# A helical minibinder against a pyridoxamine 5'-phosphate oxidase family protein

The starting design was a 63-residue helical minibinder set against a pyridoxamine 5'-phosphate oxidase family protein from Chloroflexota. All structures and binding outcomes here were computed, and none was measured in an experiment.

Target sequence: MSELRHGQARTMTQDEMQRFLKKCSYGRLGLTFQNESYVVPVSYGYSQGRILFHSVKQGKKVDFIKNNNRVCFEVDEFQKGWASVICHGTVSLREDVEAKKEFFDVLMVKSPSDEQLRRMGTSYIGIIQIEDMTGRYREDADPPL

Starting design: MLSKEEKLKKLKRLIRAFADDFDGEEQQRFFKAAEKDDEDYLLALVEYLAKKFGAEEVIEEFR

In silico complex, binder last:
Amino acid sequence: MSELRHGQARTMTQDEMQRFLKKCSYGRLGLTFQNESYVVPVSYGYSQGRILFHSVKQGKKVDFIKNNNRVCFEVDEFQKGWASVICHGTVSLREDVEAKKEFFDVLMVKSPSDEQLRRMGTSYIGIIQIEDMTGRYREDADPPL
Amino acid sequence: MLSKEEKLKKLKRLIRAFADDFDGEEQQRFFKAAEKDDEDYLLALVEYLAKKFGAEEVIEEFR
């Protein structure tokens, strides 16, 4: 982004999208089942082509995922302009210790012990394997002062 | 030893991550509570949420 382009949006490279997903922590999970769409906000962590989030085992989000694991995930921000990334992929609902460790690792928080993680039995870790993504951004032009 | 800024950032991230498990009104209440820059308040909230989901050991790095 070496030159200011007032009012123009640009396509992100793969590297830019990966850095954007790693920097952000909040997005929207898009779900579908039998032509019904459903969108929920999701706090997440990103690592190596995967998006991880915490979920209880009950509710509409989980019901949709169990019926159709193909999902959309959108992340955006508005600071000095705007940027957004849209991912498509498949989600798995995990409850093993290794998925739980990875969840806390992507949040950059010290993981509970293995013993405590086994007791974390009321929740899933949702893992979205990203199959494709696109990103766009626009830098703000500084106003004349 | 975590700085105050690092503690606040991590505590807020944990609250939001666990808040996604509540319905819309309660989820919004937790998100709004997470905007407060009060370390003791956020730690108590994380402790409550972490205990509810069986992950209370996460608070050890903030003590």

The binder's first helix made much of the interface. Its Lys10, Arg13, Leu14 and Phe18 lay against a largely hydrophobic target surface including Phe104, Leu107 and Val109, while its Asp20 and Asp21 reached the strands carrying Ser43 and His54. Binder Phe53, in the third helix, also touched His54, and the fourth helix ran along the target from Lys110 to Met120.

Each mutation was made in the binder and compared with the working design, the best found up to that point.

## 1. D21M

D21M was predicted to bind worse than the starting design. Asp21, in the first helix, had formed hydrogen bonds to the target's His54 and the backbone of Val56. Methionine covered the same strand and reached Ser123, but lost those bonds, and binder Phe18 and Phe53 each gave up a contact. Nonpolar contact apparently did not compensate for the missing carboxylate.

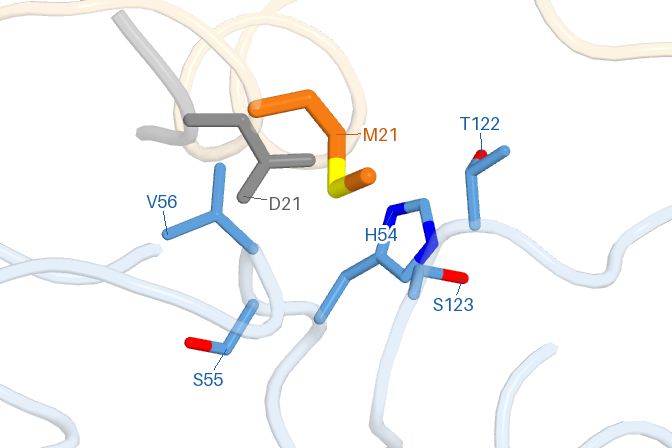
D21M near target His54, Ser55, Val56 and Ser123, with the old side chain gray, the new one orange and target residues blue. Here and below, any dashes link polar atoms that lie close in one sampled model; the description keeps to bonds found in a majority of the models.

## 2. L45V

The calculation favored L45V, which became part of the working design. Neither leucine nor valine at this third-helix position kept in contact with the target. The smaller side chain may have altered packing within the binder, but the interface offered no explanation.

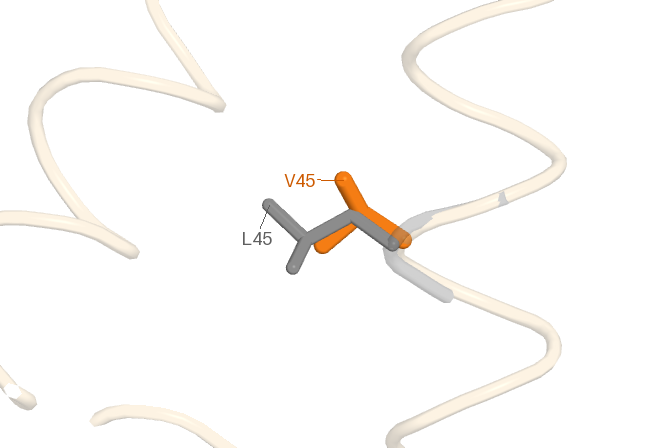
L45V, with no target residue close enough to be drawn.

## 3. D21H

D21H scored far below the working design. Histidine lost aspartate's hydrogen bonds to the target's His54 and Val56, retaining only a nonpolar contact with Val56. Neighboring binder Asp20 also lost its bond to the Ser43 side chain. Although polar, the imidazole ring probably could not reproduce the geometry of a short carboxylate.

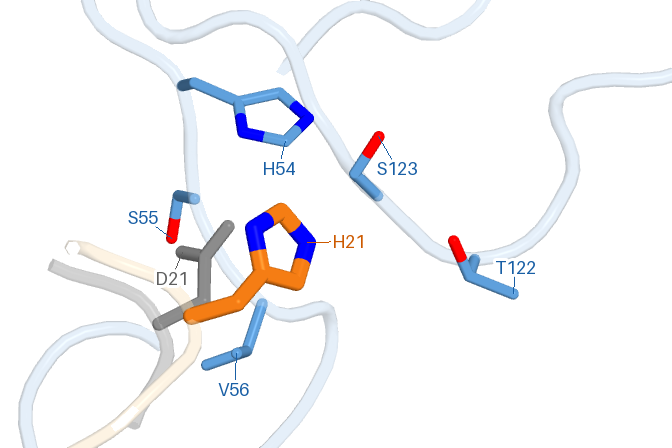
D21H beside target His54, Ser55 and Val56.

## 4. E61Q

The predicted effect of E61Q was positive, and the mutation was kept. In the fourth helix, Glu61 had rested against the target's Lys110 and hydrogen-bonded to its backbone. Glutamine preserved this arrangement and also touched Val109. A neutral amide may suit this hydrophobic edge because it is less costly to shield from water than a charge.

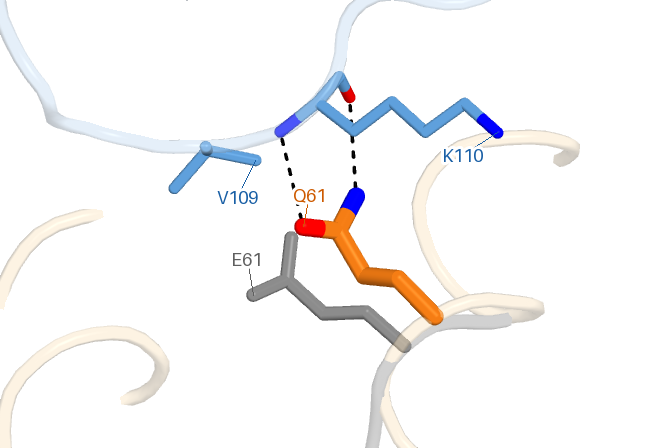
E61Q beside target Val109 and Lys110.

## 5. A55V

A55V scored about level with the working design and was not carried forward. Ala55, in the fourth helix, had only grazed the target's Phe104, Pro112, Gln116 and Met120. Valine settled against Phe104, Pro112 and Met120, and binder Phe18 also reached Met120, while binder Glu56 lost its nonpolar contact with Gln116. The site seemed to tolerate extra bulk without rewarding it.

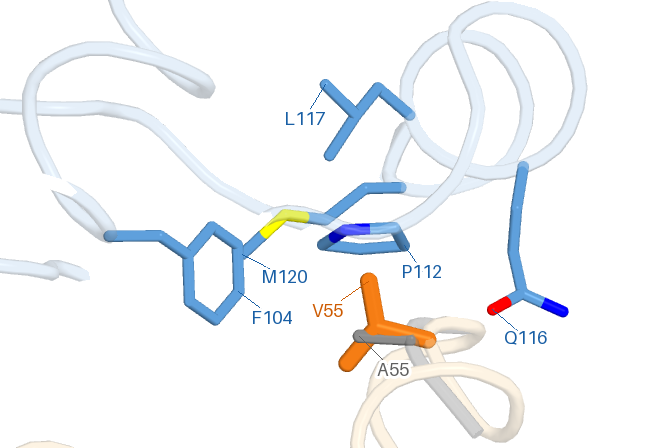
A55V among target Phe104, Pro112, Gln116 and Met120.

## 6. A17F

The calculation strongly disfavored A17F. Ala17, in the first helix, had presented its methyl group to the target's Phe103. Phenylalanine reached Ser43, Tyr44 and Leu107 as well, but binder Leu14 and Phe18 both lost contact with Phe104, and Asp21 no longer lay against His54. The ring probably acted as a wedge, displacing its neighbors from the target.

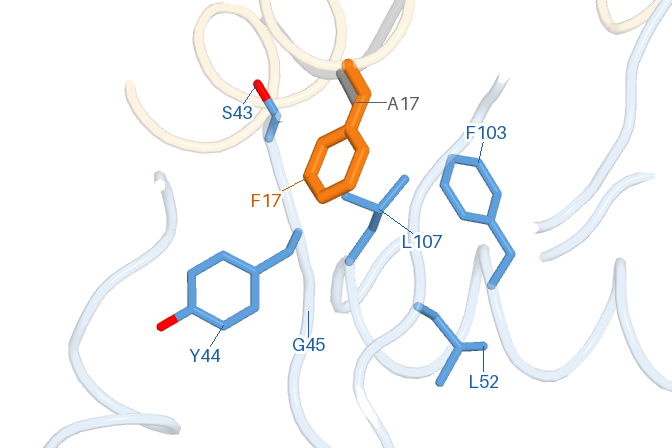
A17F among target Ser43, Tyr44, Phe103 and Leu107.

## 7. R63Q

R63Q was predicted to bind better and joined L45V and E61Q in the working design. This C-terminal residue had no lasting target contact before or after losing its positive charge. Elsewhere, binder Phe53 gained a contact with Val56, and Asp21 stopped lying against His54 while keeping its hydrogen bond. These shifts did not clearly account for the result.

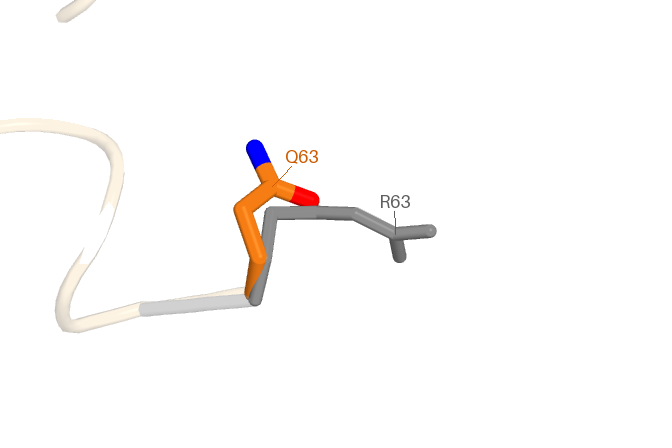
R63Q, with no target residue near enough to appear.

## 8. V58A

With V58A, the predicted effect was strongly negative. Val58, in the fourth helix, had leaned against the target's Phe104. Alanine still touched Phe104 and also met Pro112, so the contacts alone did not explain the drop. Losing valine's branched side chain may have left this hydrophobic site underfilled.

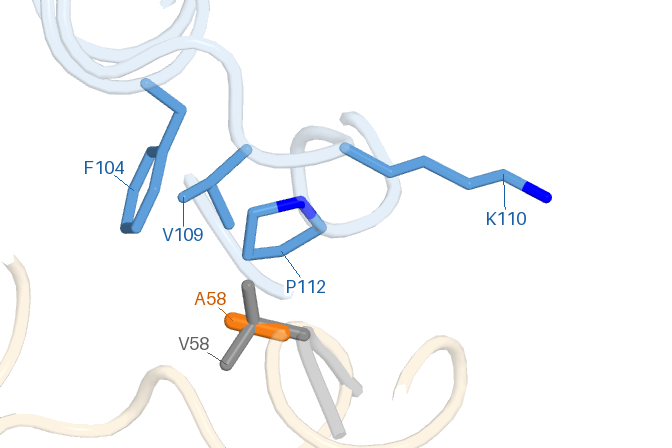
V58A near target Phe104, Val109 and Pro112.

## 9. R13S

R13S scored below the working design. From the first helix, Arg13 had stretched past the target's Leu107 and hydrogen-bonded to the backbone of Tyr44. Serine lost the bond and only brushed Leu107. Arginine's reach probably mattered, since its aliphatic stem can cover a hydrophobic residue while its tip serves a more distant backbone group.

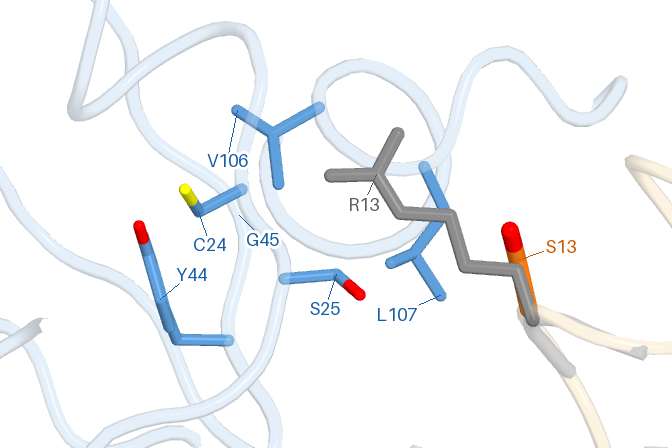
R13S near target Tyr44 and Leu107.

## 10. A17G

A17G was disfavored by the calculation. Without alanine's methyl group, the contact with the target's Phe103 became marginal, and binder Arg13 lost its hydrogen bond to Tyr44. Glycine also tends to destabilize helices. Taken with A17F, this suggested a shallow site with room for a methyl group but not an aromatic ring.

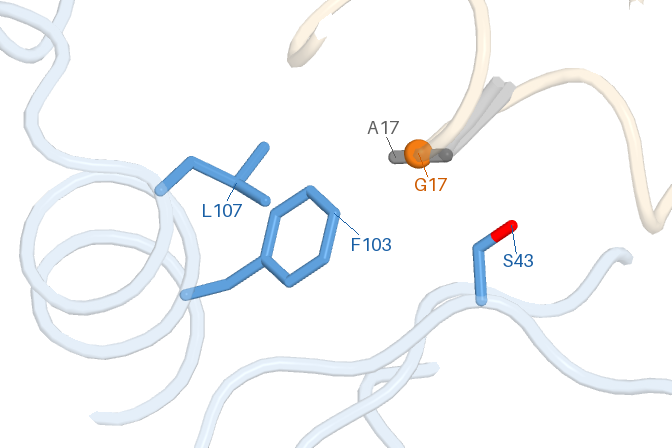
A17G near target Ser43, Phe103 and Leu107.

## 11. F53E

Predicted binding was worse with F53E. Binder Phe53 had covered the target's His54 and Val56. Glutamate formed hydrogen bonds to His54 and Ser123 but left Val56, and binder Asp20 lost its bonds to Ser43 and its contact with Val42. A new charge near the binder's aspartates may have disturbed their placement, at a cost the added bonds did not repay.

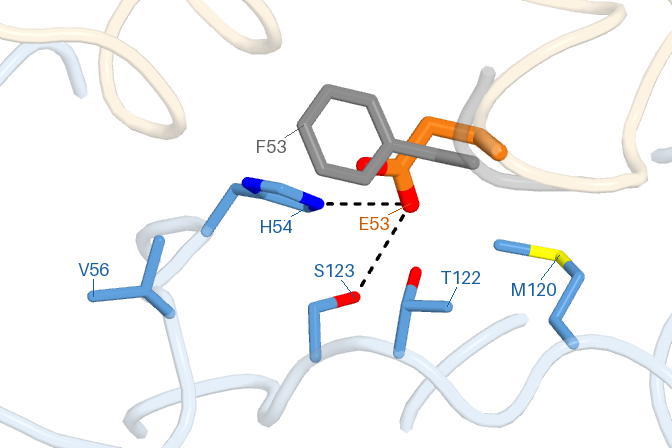
F53E near target His54, Val56 and Ser123.

## 12. D20L

D20L was predicted to bind much worse. Asp20, in the first helix, had sat against the target's Val42 and Ser43, hydrogen-bonding to both the backbone and the side chain of Ser43. Leucine spread onto Tyr26 and Pro41 but could form neither bond. It probably covered polar groups on the strand without giving them a partner.

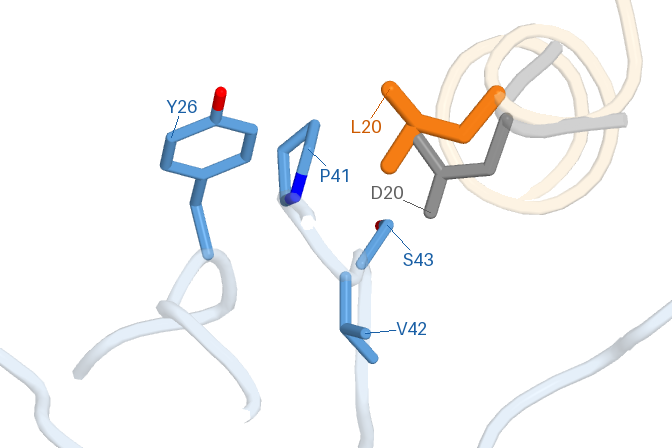
D20L beside target Tyr26, Pro41, Val42 and Ser43.

## 13. A19I

The predicted effect of A19I was markedly negative. Neither residue at this first-helix position held a contact with the target. However, binder Arg13 switched its backbone partner from Tyr44 to Leu107, Phe18 gained a contact with Phe103, and Asp20 no longer lay against Val42 and Ser43. The bulky, branched side chain may have shifted the helix from within the binder.

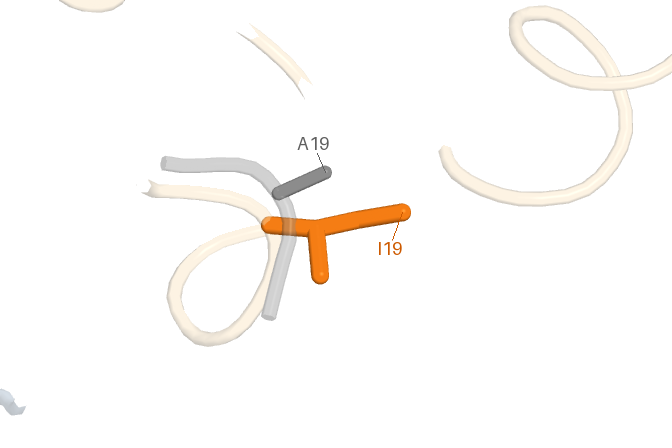
A19I, with no target residue within drawing range.

## 14. D20F

D20F scored below the working design. Like leucine, phenylalanine touched the target's Tyr26, Pro41, Val42 and Ser43 while giving up aspartate's hydrogen bonds to Ser43. Those bonds were again the likely cost, although the contacts did not show why the predicted penalty was milder than for leucine.

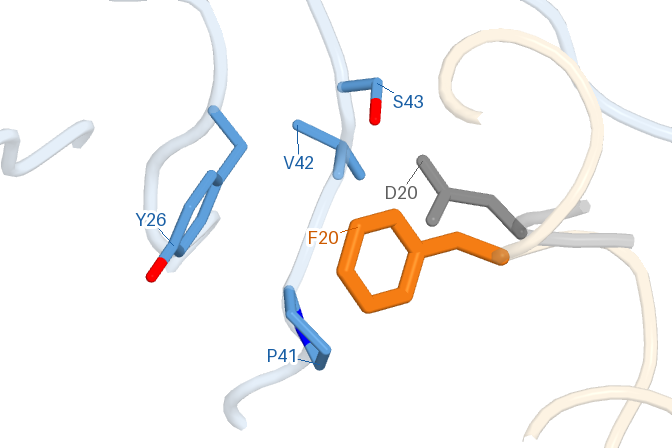
D20F beside target Tyr26, Pro41, Val42 and Ser43.

## 15. D21L

D21L was heavily disfavored by the calculation. Leucine lay along the target's His54, Ser55, Val56 and Ser123 without aspartate's hydrogen bonds. The backbone of binder Ala17 gained a bond to His54, but Asp20 lost its bond to the Ser43 side chain and Phe53 left His54. The disruption thus appeared to spread beyond the mutated position.

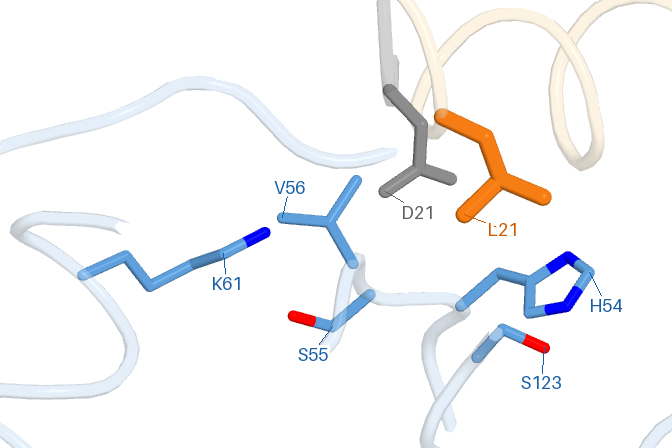
D21L near target His54, Ser55, Val56 and Ser123.

## 16. D21V

For D21V, the calculation predicted far worse binding. Valine touched only the target's Val56 and made none of aspartate's hydrogen bonds. Binder Asp20 again lost its bond to the Ser43 side chain, and Phe53 left Val56. Every replacement tried for Asp21 removed its bonds to His54 and Val56, making these the likeliest common cause of the predicted losses.

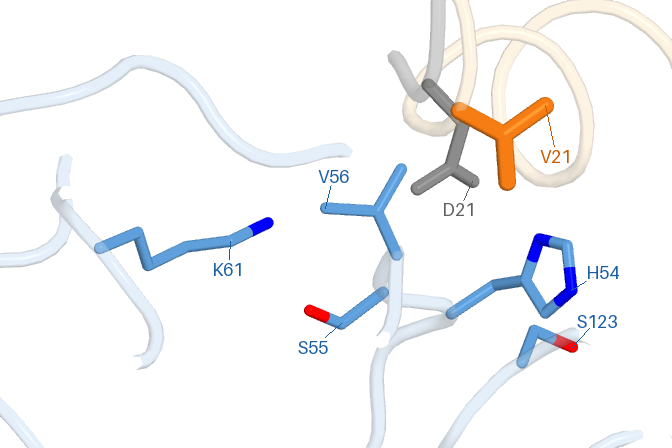
D21V near target His54, Ser55 and Val56.

## The final design and what the target wants

The best design carried L45V+E61Q+R63Q. It was predicted to bind far better than the start, with a confidently modelled interface, although only position 61 among the mutated sites touched the target.

Final design: MLSKEEKLKKLKRLIRAFADDFDGEEQQRFFKAAEKDDEDYLLAVVEYLAKKFGAEEVIEQFQ

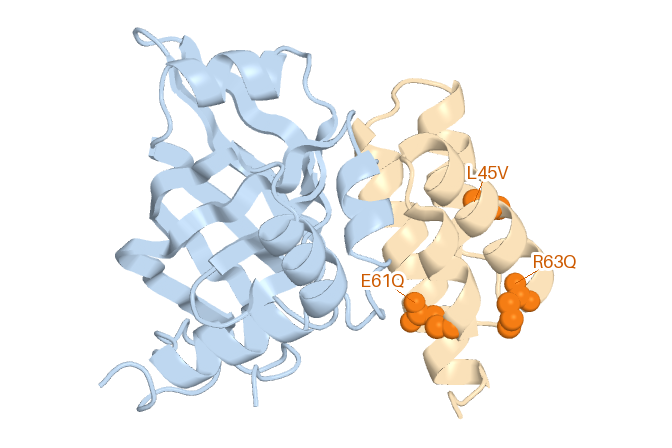
The final complex, with the target pale blue, the binder pale orange and side chains that differ from the start as orange spheres.

The predictions favored short carboxylates at binder positions 20 and 21, hydrogen-bonded to the target's strands at Ser43, His54 and Val56. Around them, they favored a long hydrogen-bond donor at 13 reaching Tyr44, alanine at 17 against Phe103, phenylalanine at 53 over His54 and Val56, valine at 58 against Phe104, and a neutral amide at 61 beside Lys110. Position 55 accepted alanine or valine. Binder Lys10, Leu14, Arg16, Phe18, Glu56 and Glu57 also contributed contacts, but their preferences were untested.

The calculation disfavored replacing either aspartate, adding bulk at 17 or 19, trimming 13, 17 or 58, and placing an acid at 53. Against this target, it favored preserving the hydrogen bonds to the strands and matching side-chain size to each site over simply touching more surface.